Researcher: The target is a thioredoxin family protein from Oligoflexus, possibly just one domain of it: MNEIQGSEAFQSKIIATGGSFLLDFWGPSCAPCIDLNRALEALENDYHGKLTFVKINADEEIDIATQYGIRGLPTLILIHKGKIVDRWIGVMAMATLKAKLDKALGALM

The starting binder is a nanobody: DVQLQASGGGSVQAGGSLRLSCVASQNISSFSLLGWYRQVPGSQRERVALIDSRGIRYAGSVEGRFTISRDNAKNSIYLQMNNLKPEDSAVYYCRAFFTEFYWGQGTQVTVSS

Here is the predicted structure of the unmutated complex.
Amino acid sequence: MNEIQGSEAFQSKIIATGGSFLLDFWGPSCAPCIDLNRALEALENDYHGKLTFVKINADEEIDIATQYGIRGLPTLILIHKGKIVDRWIGVMAMATLKAKLDKALGALM
Amino acid sequence: DVQLQASGGGSVQAGGSLRLSCVASQNISSFSLLGWYRQVPGSQRERVALIDSRGIRYAGSVEGRFTISRDNAKNSIYLQMNNLKPEDSAVYYCRAFFTEFYWGQGTQVTVSS
Repeated sequence: MNEIQGSEAFQSKIIATGGSFLLDFWGPSCAPCIDLNRALEALENDYHGKLTFVKINADEEIDIATQYGIRGLPTLILIHKGKIVDRWIGVMAMATLKAKLDKALGALM
Repeated sequence: DVQLQASGGGSVQAGGSLRLSCVASQNISSFSLLGWYRQVPGSQRERVALIDSRGIRYAGSVEGRFTISRDNAKNSIYLQMNNLKPEDSAVYYCRAFFTEFYWGQGTQVTVSS
């Protein structure tokens, strides 16, 4: 799972591309984030060509986290064509995560 | 809700020292991140110093001059700032994380040449 560092990379790789992205706001000091990241890495290949998973360290990327109103971790944000489509806060089981992603992607079609 | 109150800012000549304090409204031993950030008008907030599960980390620009510390008994974190330079002038914010991020009110540091 790729990590985005800096506002310039965020703009050029996420916002300007017009694609579909799952933004994973996490931090090294957030134990539940580590478990969610493991689940996302296990699912990532299932969404190849449909949804790109990226992680953003909220301890360091203050401007990006502020732009998306990140107050708690973990937080997932679904982006399509530079716009927020959905947001999920907190821990969830892999089956629940997969169901949410499949439902959200179905709504984009 | 956690309240953080930062203090200790002020004006000082280059080469001088200041000590910032940040007092939390509850026990800081449970926080997994404690830190100081700073902001110059028109720029993003930047990390100055952090304490987390990986230890202590500093911004390269403050190497050897600033020291972060904590006192769990006083629910406080500190930033000792030595050999201050004009480029250290900024509003300094303390920050904490337990399940959410919390920011203190800023304290102004102004370093004159």

Where does it sit?

Modeller: Against three target loops, Pro28 to Cys30, Ala58 to Glu60 and Arg71 to Leu73, and the helical residues Ile62 and Asp63. It uses both its CDR loops and its framework, with residues numbered sequentially rather than by an antibody scheme. The structures, and every verdict on whether a swap helps binding, are computed rather than measured.

Researcher: For binding, is Phe97Tyr in CDR3 an upgrade or a downgrade?

Modeller: A predicted downgrade. The binder's Phe97 packs against target Cys30 and Leu73, whereas tyrosine trades that for a hydrogen bond to the Leu73 backbone. Binder Phe101 gains contact with target Arg71, but Ser32 and Arg95 lose hydrogen bonds to the backbone of target Ser29 and Asp59. The new polar contact apparently doesn't cover those losses.

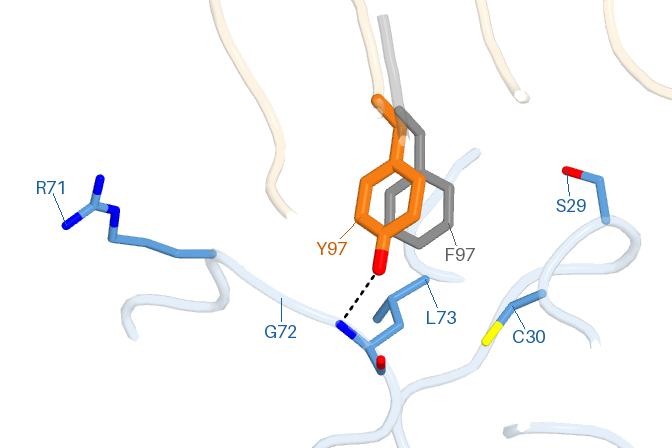
Phe97Tyr near target Cys30 and Leu73, with the old side chain gray, the new one orange and target residues blue. Here and below, any dashes link polar atoms that lie close in one sampled model; a bond that most other predictions lack is treated as absent in the text.

Researcher: What does Ser32Gly in CDR1 do to recognition of the target?

Modeller: Recognition is predicted to suffer. Serine rests against target Ser29 and hydrogen-bonds to its backbone. Glycine offers a bond from its own backbone but has no side chain to pack. Binder Gln44 and Ser53 gain hydrogen bonds to target Asp63 and Pro28, so I suspect the lost packing or glycine's flexibility outweighs them.

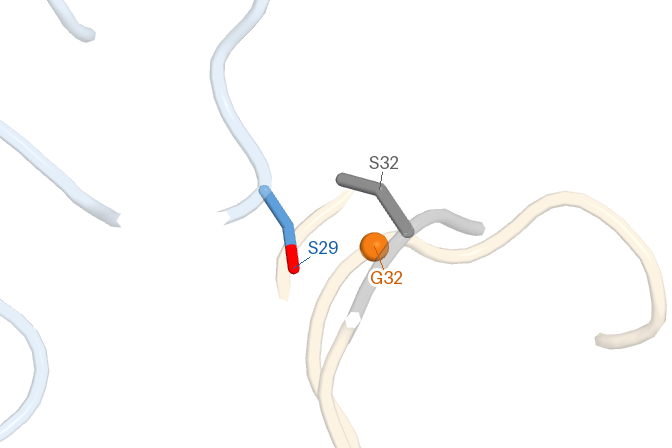
Ser32Gly beside target Ser29.

Researcher: Would Phe97Leu hurt the binder's grip?

Modeller: Yes, predicted binding weakens sharply, and no reliable bound arrangement emerges. Leucine is hydrophobic too, but it probably cannot cover target Cys30 and Leu73 as the broad, flat ring does.

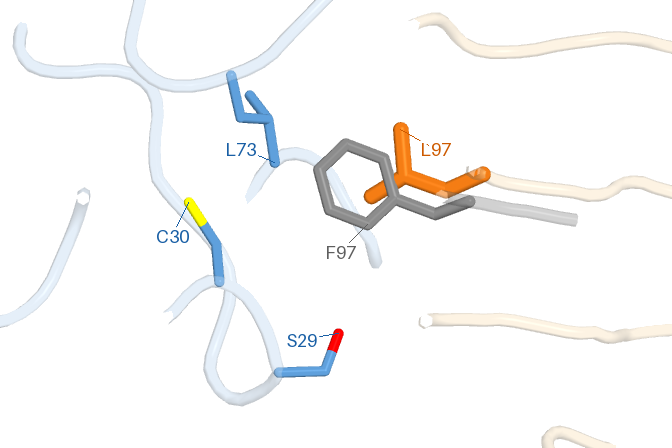
Phe97Leu near target Ser29, Cys30 and Leu73.

Researcher: Is the binder worse after Asp52Glu, in CDR2, than the running best?

Modeller: No, it is predicted to bind better. The aspartate sits close to target Asp59, negative against negative. The longer glutamate escapes that pairing and just brushes target Pro28 and Ser29. Binder Ser53 gains hydrogen bonds to both, and Ser32 adds one to Ser29, although Arg95 loses its bond to target Asp59. Less repulsion and a better seated CDR2 may explain the gain. This becomes the running best.

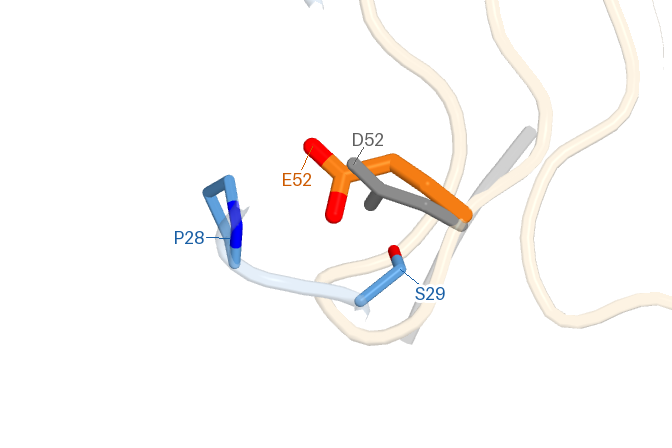
Asp52Glu beside target Pro28 and Ser29.

Researcher: Is Glu100Gly in CDR3 an upgrade or a downgrade?

Modeller: A large predicted downgrade, with no dependable placement on the target. The glutamate lies against target Arg71 and Gly72. Glycine removes that surface and may also loosen the loop carrying the binder's Phe97 and Phe101.

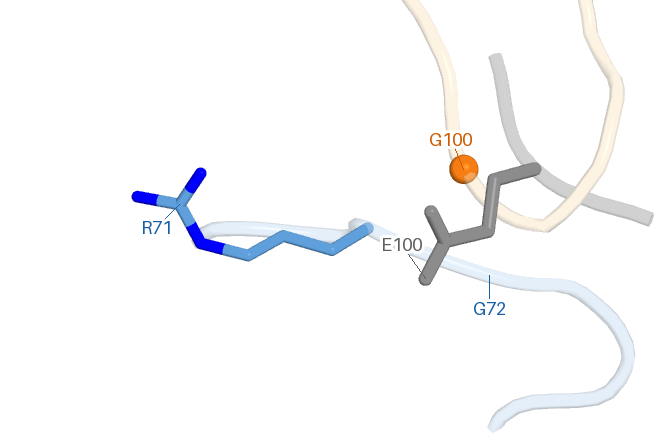
Glu100Gly beside target Arg71 and Gly72.

Researcher: How does Phe101Glu, next along CDR3, affect recognition?

Modeller: It suffers badly in the prediction, which finds no convincing complex. Phe101 packs against target Ala58 and Leu73 while its backbone hydrogen-bonds to that of target Arg71. Glutamate would put a charge against nonpolar side chains and near the acidic target Asp59, probably a poor match on both counts.

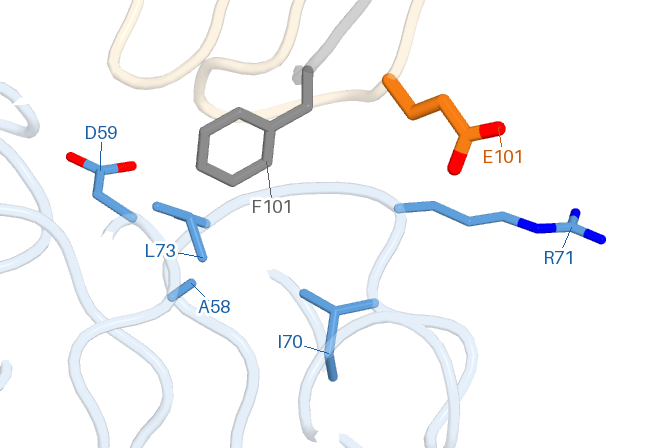
Phe101Glu among target Ala58, Asp59, Arg71 and Leu73.

Researcher: Would Phe101Leu weaken the grip?

Modeller: Yes, modelled binding falls steeply, again without a trustworthy bound position. Leucine keeps the nonpolar character, so the space by target Ala58 and Leu73 seems to need a ring's shape or reach as well.

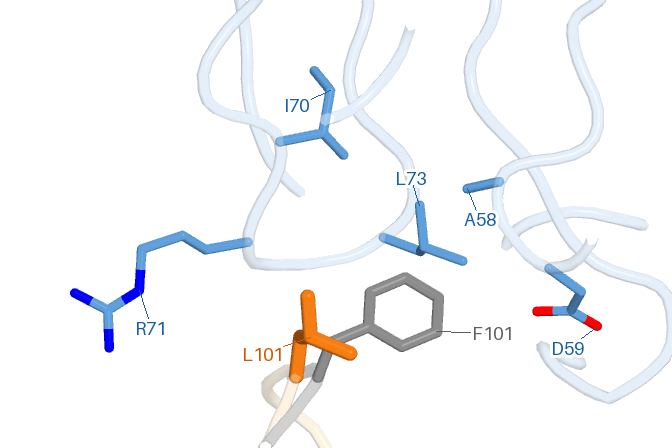
Phe101Leu laid onto the earlier design's pose, near target Ala58, Asp59, Arg71 and Leu73.

Researcher: Does Glu52Ser make a worse binder than the running best?

Modeller: Yes, it is predicted to be far worse, and its placement becomes uncertain. Glutamate only grazes target Pro28 and Ser29, so its contacts don't explain so large a loss. Serine also removes the negative charge, which suggests that avoiding repulsion from target Asp59 is not the whole story. Glutamate may help shape CDR2.

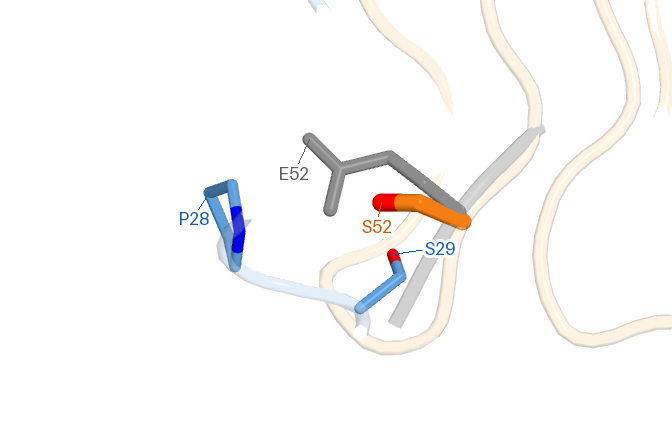
Glu52Ser laid onto the earlier design's pose, beside target Pro28 and Ser29.

Researcher: Is Arg54Met in CDR2 a step up or down?

Modeller: Down, by the prediction. Arginine packs against target Pro28, while methionine makes no lasting contact. Binder Ser53 loses its hydrogen bonds to target Pro28 and Ser29, and Glu52 ends up near the like charge of target Asp59. The arginine seems to hold this part of CDR2 in place.

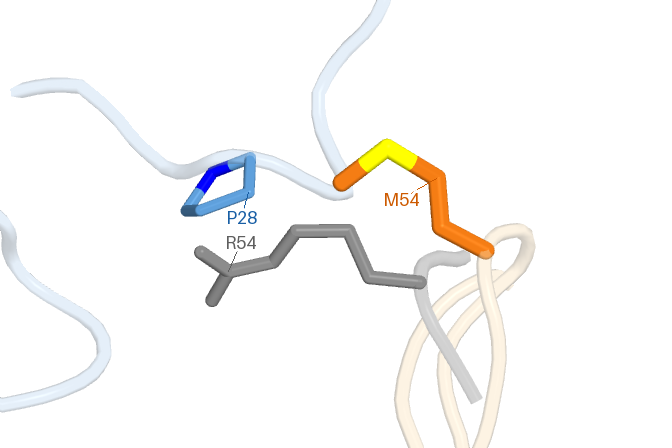
Arg54Met beside target Pro28.

Researcher: With Glu52 in place, what does Phe97Leu do to recognition?

Modeller: Predicted recognition again suffers greatly, with no credible docking. The improvement in CDR2 apparently cannot make up for taking the ring off target Cys30 and Leu73.

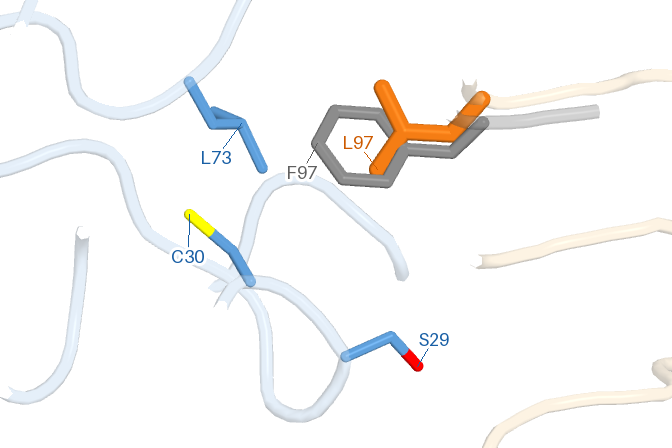
Phe97Leu near target Ser29, Cys30 and Leu73.

Researcher: Would Phe101Trp hurt the grip?

Modeller: Yes, it is expected to weaken it severely, and no bound arrangement is well supported. Tryptophan is aromatic, but its fused rings may be too bulky to fit against target Ala58 and Leu73 while preserving the backbone bond to target Arg71.

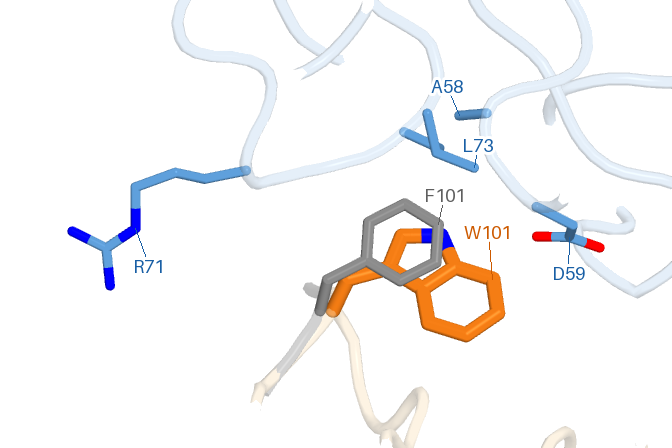
Phe101Trp laid onto the earlier design's pose, near target Ala58, Asp59, Arg71 and Leu73.

Researcher: Is Ser30Arg in CDR1 worse than the running best?

Modeller: No, predicted binding improves. Neither serine nor arginine keeps any contact with the target, and binder Ser53 even loses a hydrogen bond to target Ser29, so the contacts don't account for the gain. The running best now carries Ser30Arg + Asp52Glu.

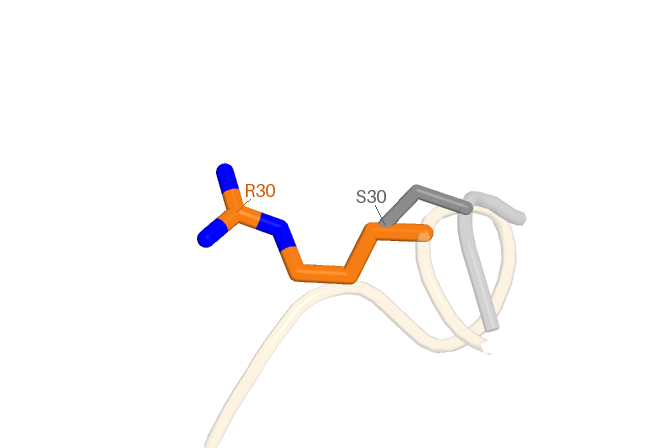
Ser30Arg, with no target residue close enough to be drawn.

Researcher: Is Leu33Phe in CDR1 an upgrade or a downgrade?

Modeller: A major downgrade in the prediction, leaving the binder without a clear seat. Leu33 packs against target Asp59, and a larger, rigid ring probably cannot fit the same space.

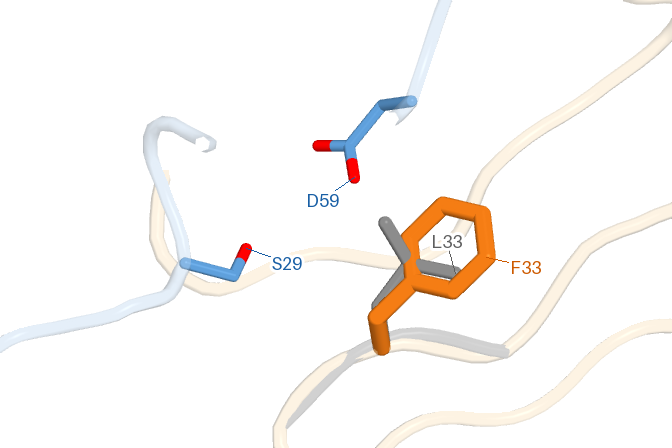
Leu33Phe laid onto the earlier design's pose, near target Ser29 and Asp59.

Researcher: What effect does Phe101Tyr have on recognition?

Modeller: Recognition is predicted to improve. Tyrosine keeps the packing against target Ala58 and Leu73 and the backbone bond to target Arg71, and adds hydrogen bonds to the side chain and backbone of target Asp59. Binder Ser53 also regains its bond to target Ser29. Unlike glutamate, leucine or tryptophan, tyrosine preserves the ring that seems to fit, and its hydroxyl finds a polar partner. The swap joins the running best.

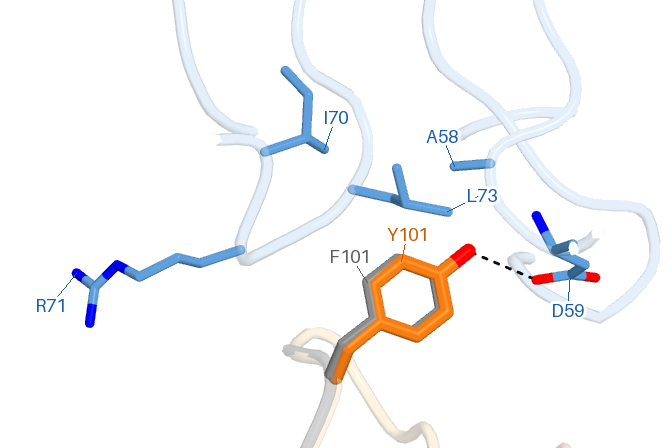
Phe101Tyr among target Ala58, Asp59, Arg71 and Leu73.

Researcher: Would Phe97Tyr hurt the grip of this running best?

Modeller: Yes, modelled binding weakens. This time tyrosine keeps the packing against target Cys30 and Leu73, but its hydroxyl gains no bond, and binder Ser53 loses one to target Ser29. Both times, then, a hydroxyl here comes with lost hydrogen bonds elsewhere, suggesting that it slightly shifts the fit.

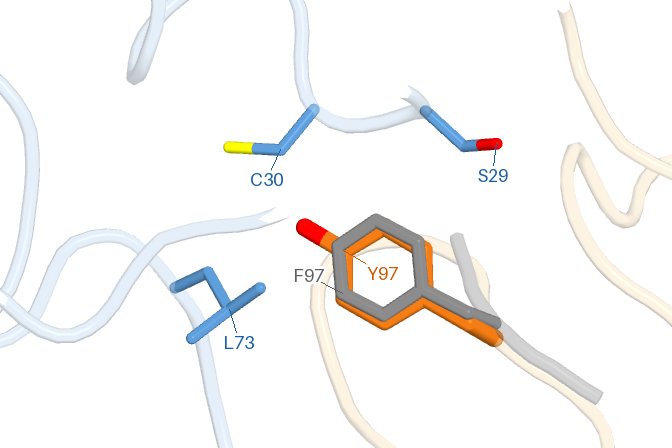
Phe97Tyr near target Ser29, Cys30 and Leu73.

Researcher: Is the binder worse after Leu33Lys?

Modeller: Yes, it is expected to bind much worse, with no reliable complex. Lysine could in principle pair with target Asp59, against which leucine packs. Yet both it and phenylalanine fare badly, so this spot probably depends on leucine's compact, nonpolar shape.

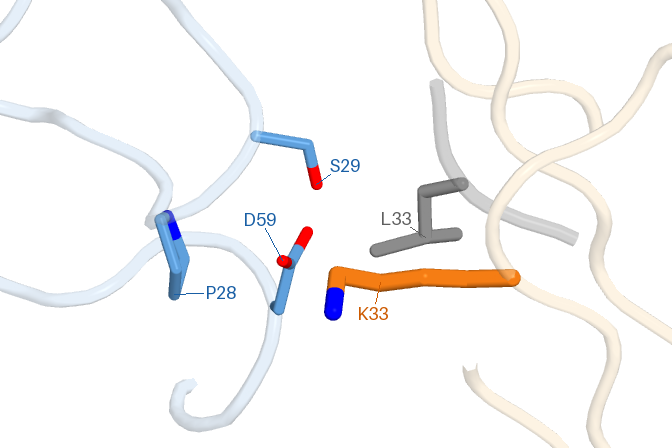
Leu33Lys near target Pro28, Ser29 and Asp59.

Researcher: Is Leu50Phe in CDR2 an upgrade or a downgrade?

Modeller: A large predicted downgrade. Leucine lightly touches target Asp59, and phenylalanine holds no contact. Binder Leu33 also loses its packing against that aspartate, while Gln44 and Ser53 lose hydrogen bonds to target Ser7 and Pro28. The extra bulk probably displaces neighbours and unsettles the wider interface.

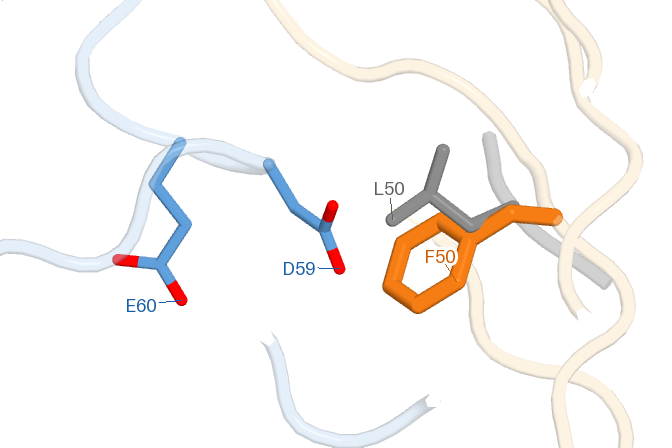
Leu50Phe near target Asp59 and Glu60.

Researcher: Which design comes out best overall?

Modeller: The one with Ser30Arg + Asp52Glu + Phe101Tyr. It is predicted to bind far better than the start, with a confidently modelled interface.

Its sequence is: DVQLQASGGGSVQAGGSLRLSCVASQNISRFSLLGWYRQVPGSQRERVALIESRGIRYAGSVEGRFTISRDNAKNSIYLQMNNLKPEDSAVYYCRAFFTEYYWGQGTQVTVSS

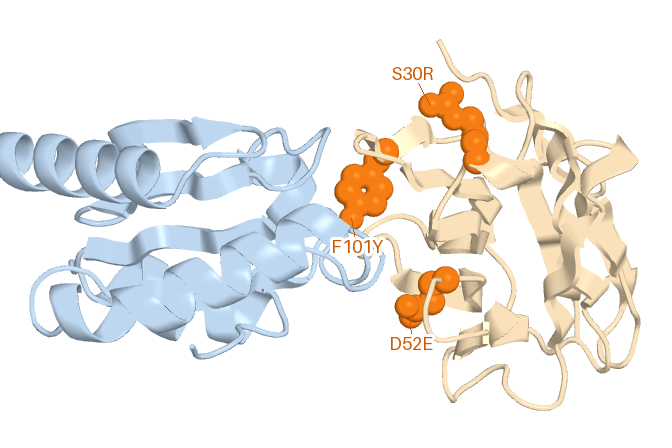
The whole final complex, with the target pale blue, the binder pale orange and the side chains that differ from the start as orange spheres.

Researcher: So what does this target want from a binder?

Modeller: The predictions favor a pair of single aromatic rings in CDR3: Phe97 on target Cys30 and Leu73, and Tyr101 on target Ala58 and Leu73, bonding to Asp59. Between them, they prefer Glu100 to glycine. Near target Asp59 they favor leucine at binder positions 33 and 50. Along target Pro28 and Ser29 they favor the binder's Ser32, Glu52 and Arg54, with Ser53 supplying hydrogen bonds. Binder Arg30 helps for reasons that remain unclear.

Other binder contacts are modelled but not probed by swaps. Tyr37, Arg45 and Trp103 pack around target Ile62, Arg47 and Arg57 form salt bridges with target Glu60, and Arg95 and Thr99 bond to the target's backbone at Ala58 and Leu73.

In the binder, the predictions argue against leucine in place of either ring, a hydroxyl at 97, glutamate or tryptophan at 101, and glycine at 32 or 100. They also disfavor extra bulk at 33 or 50, lysine at 33, shorter side chains at 52 and methionine at 54.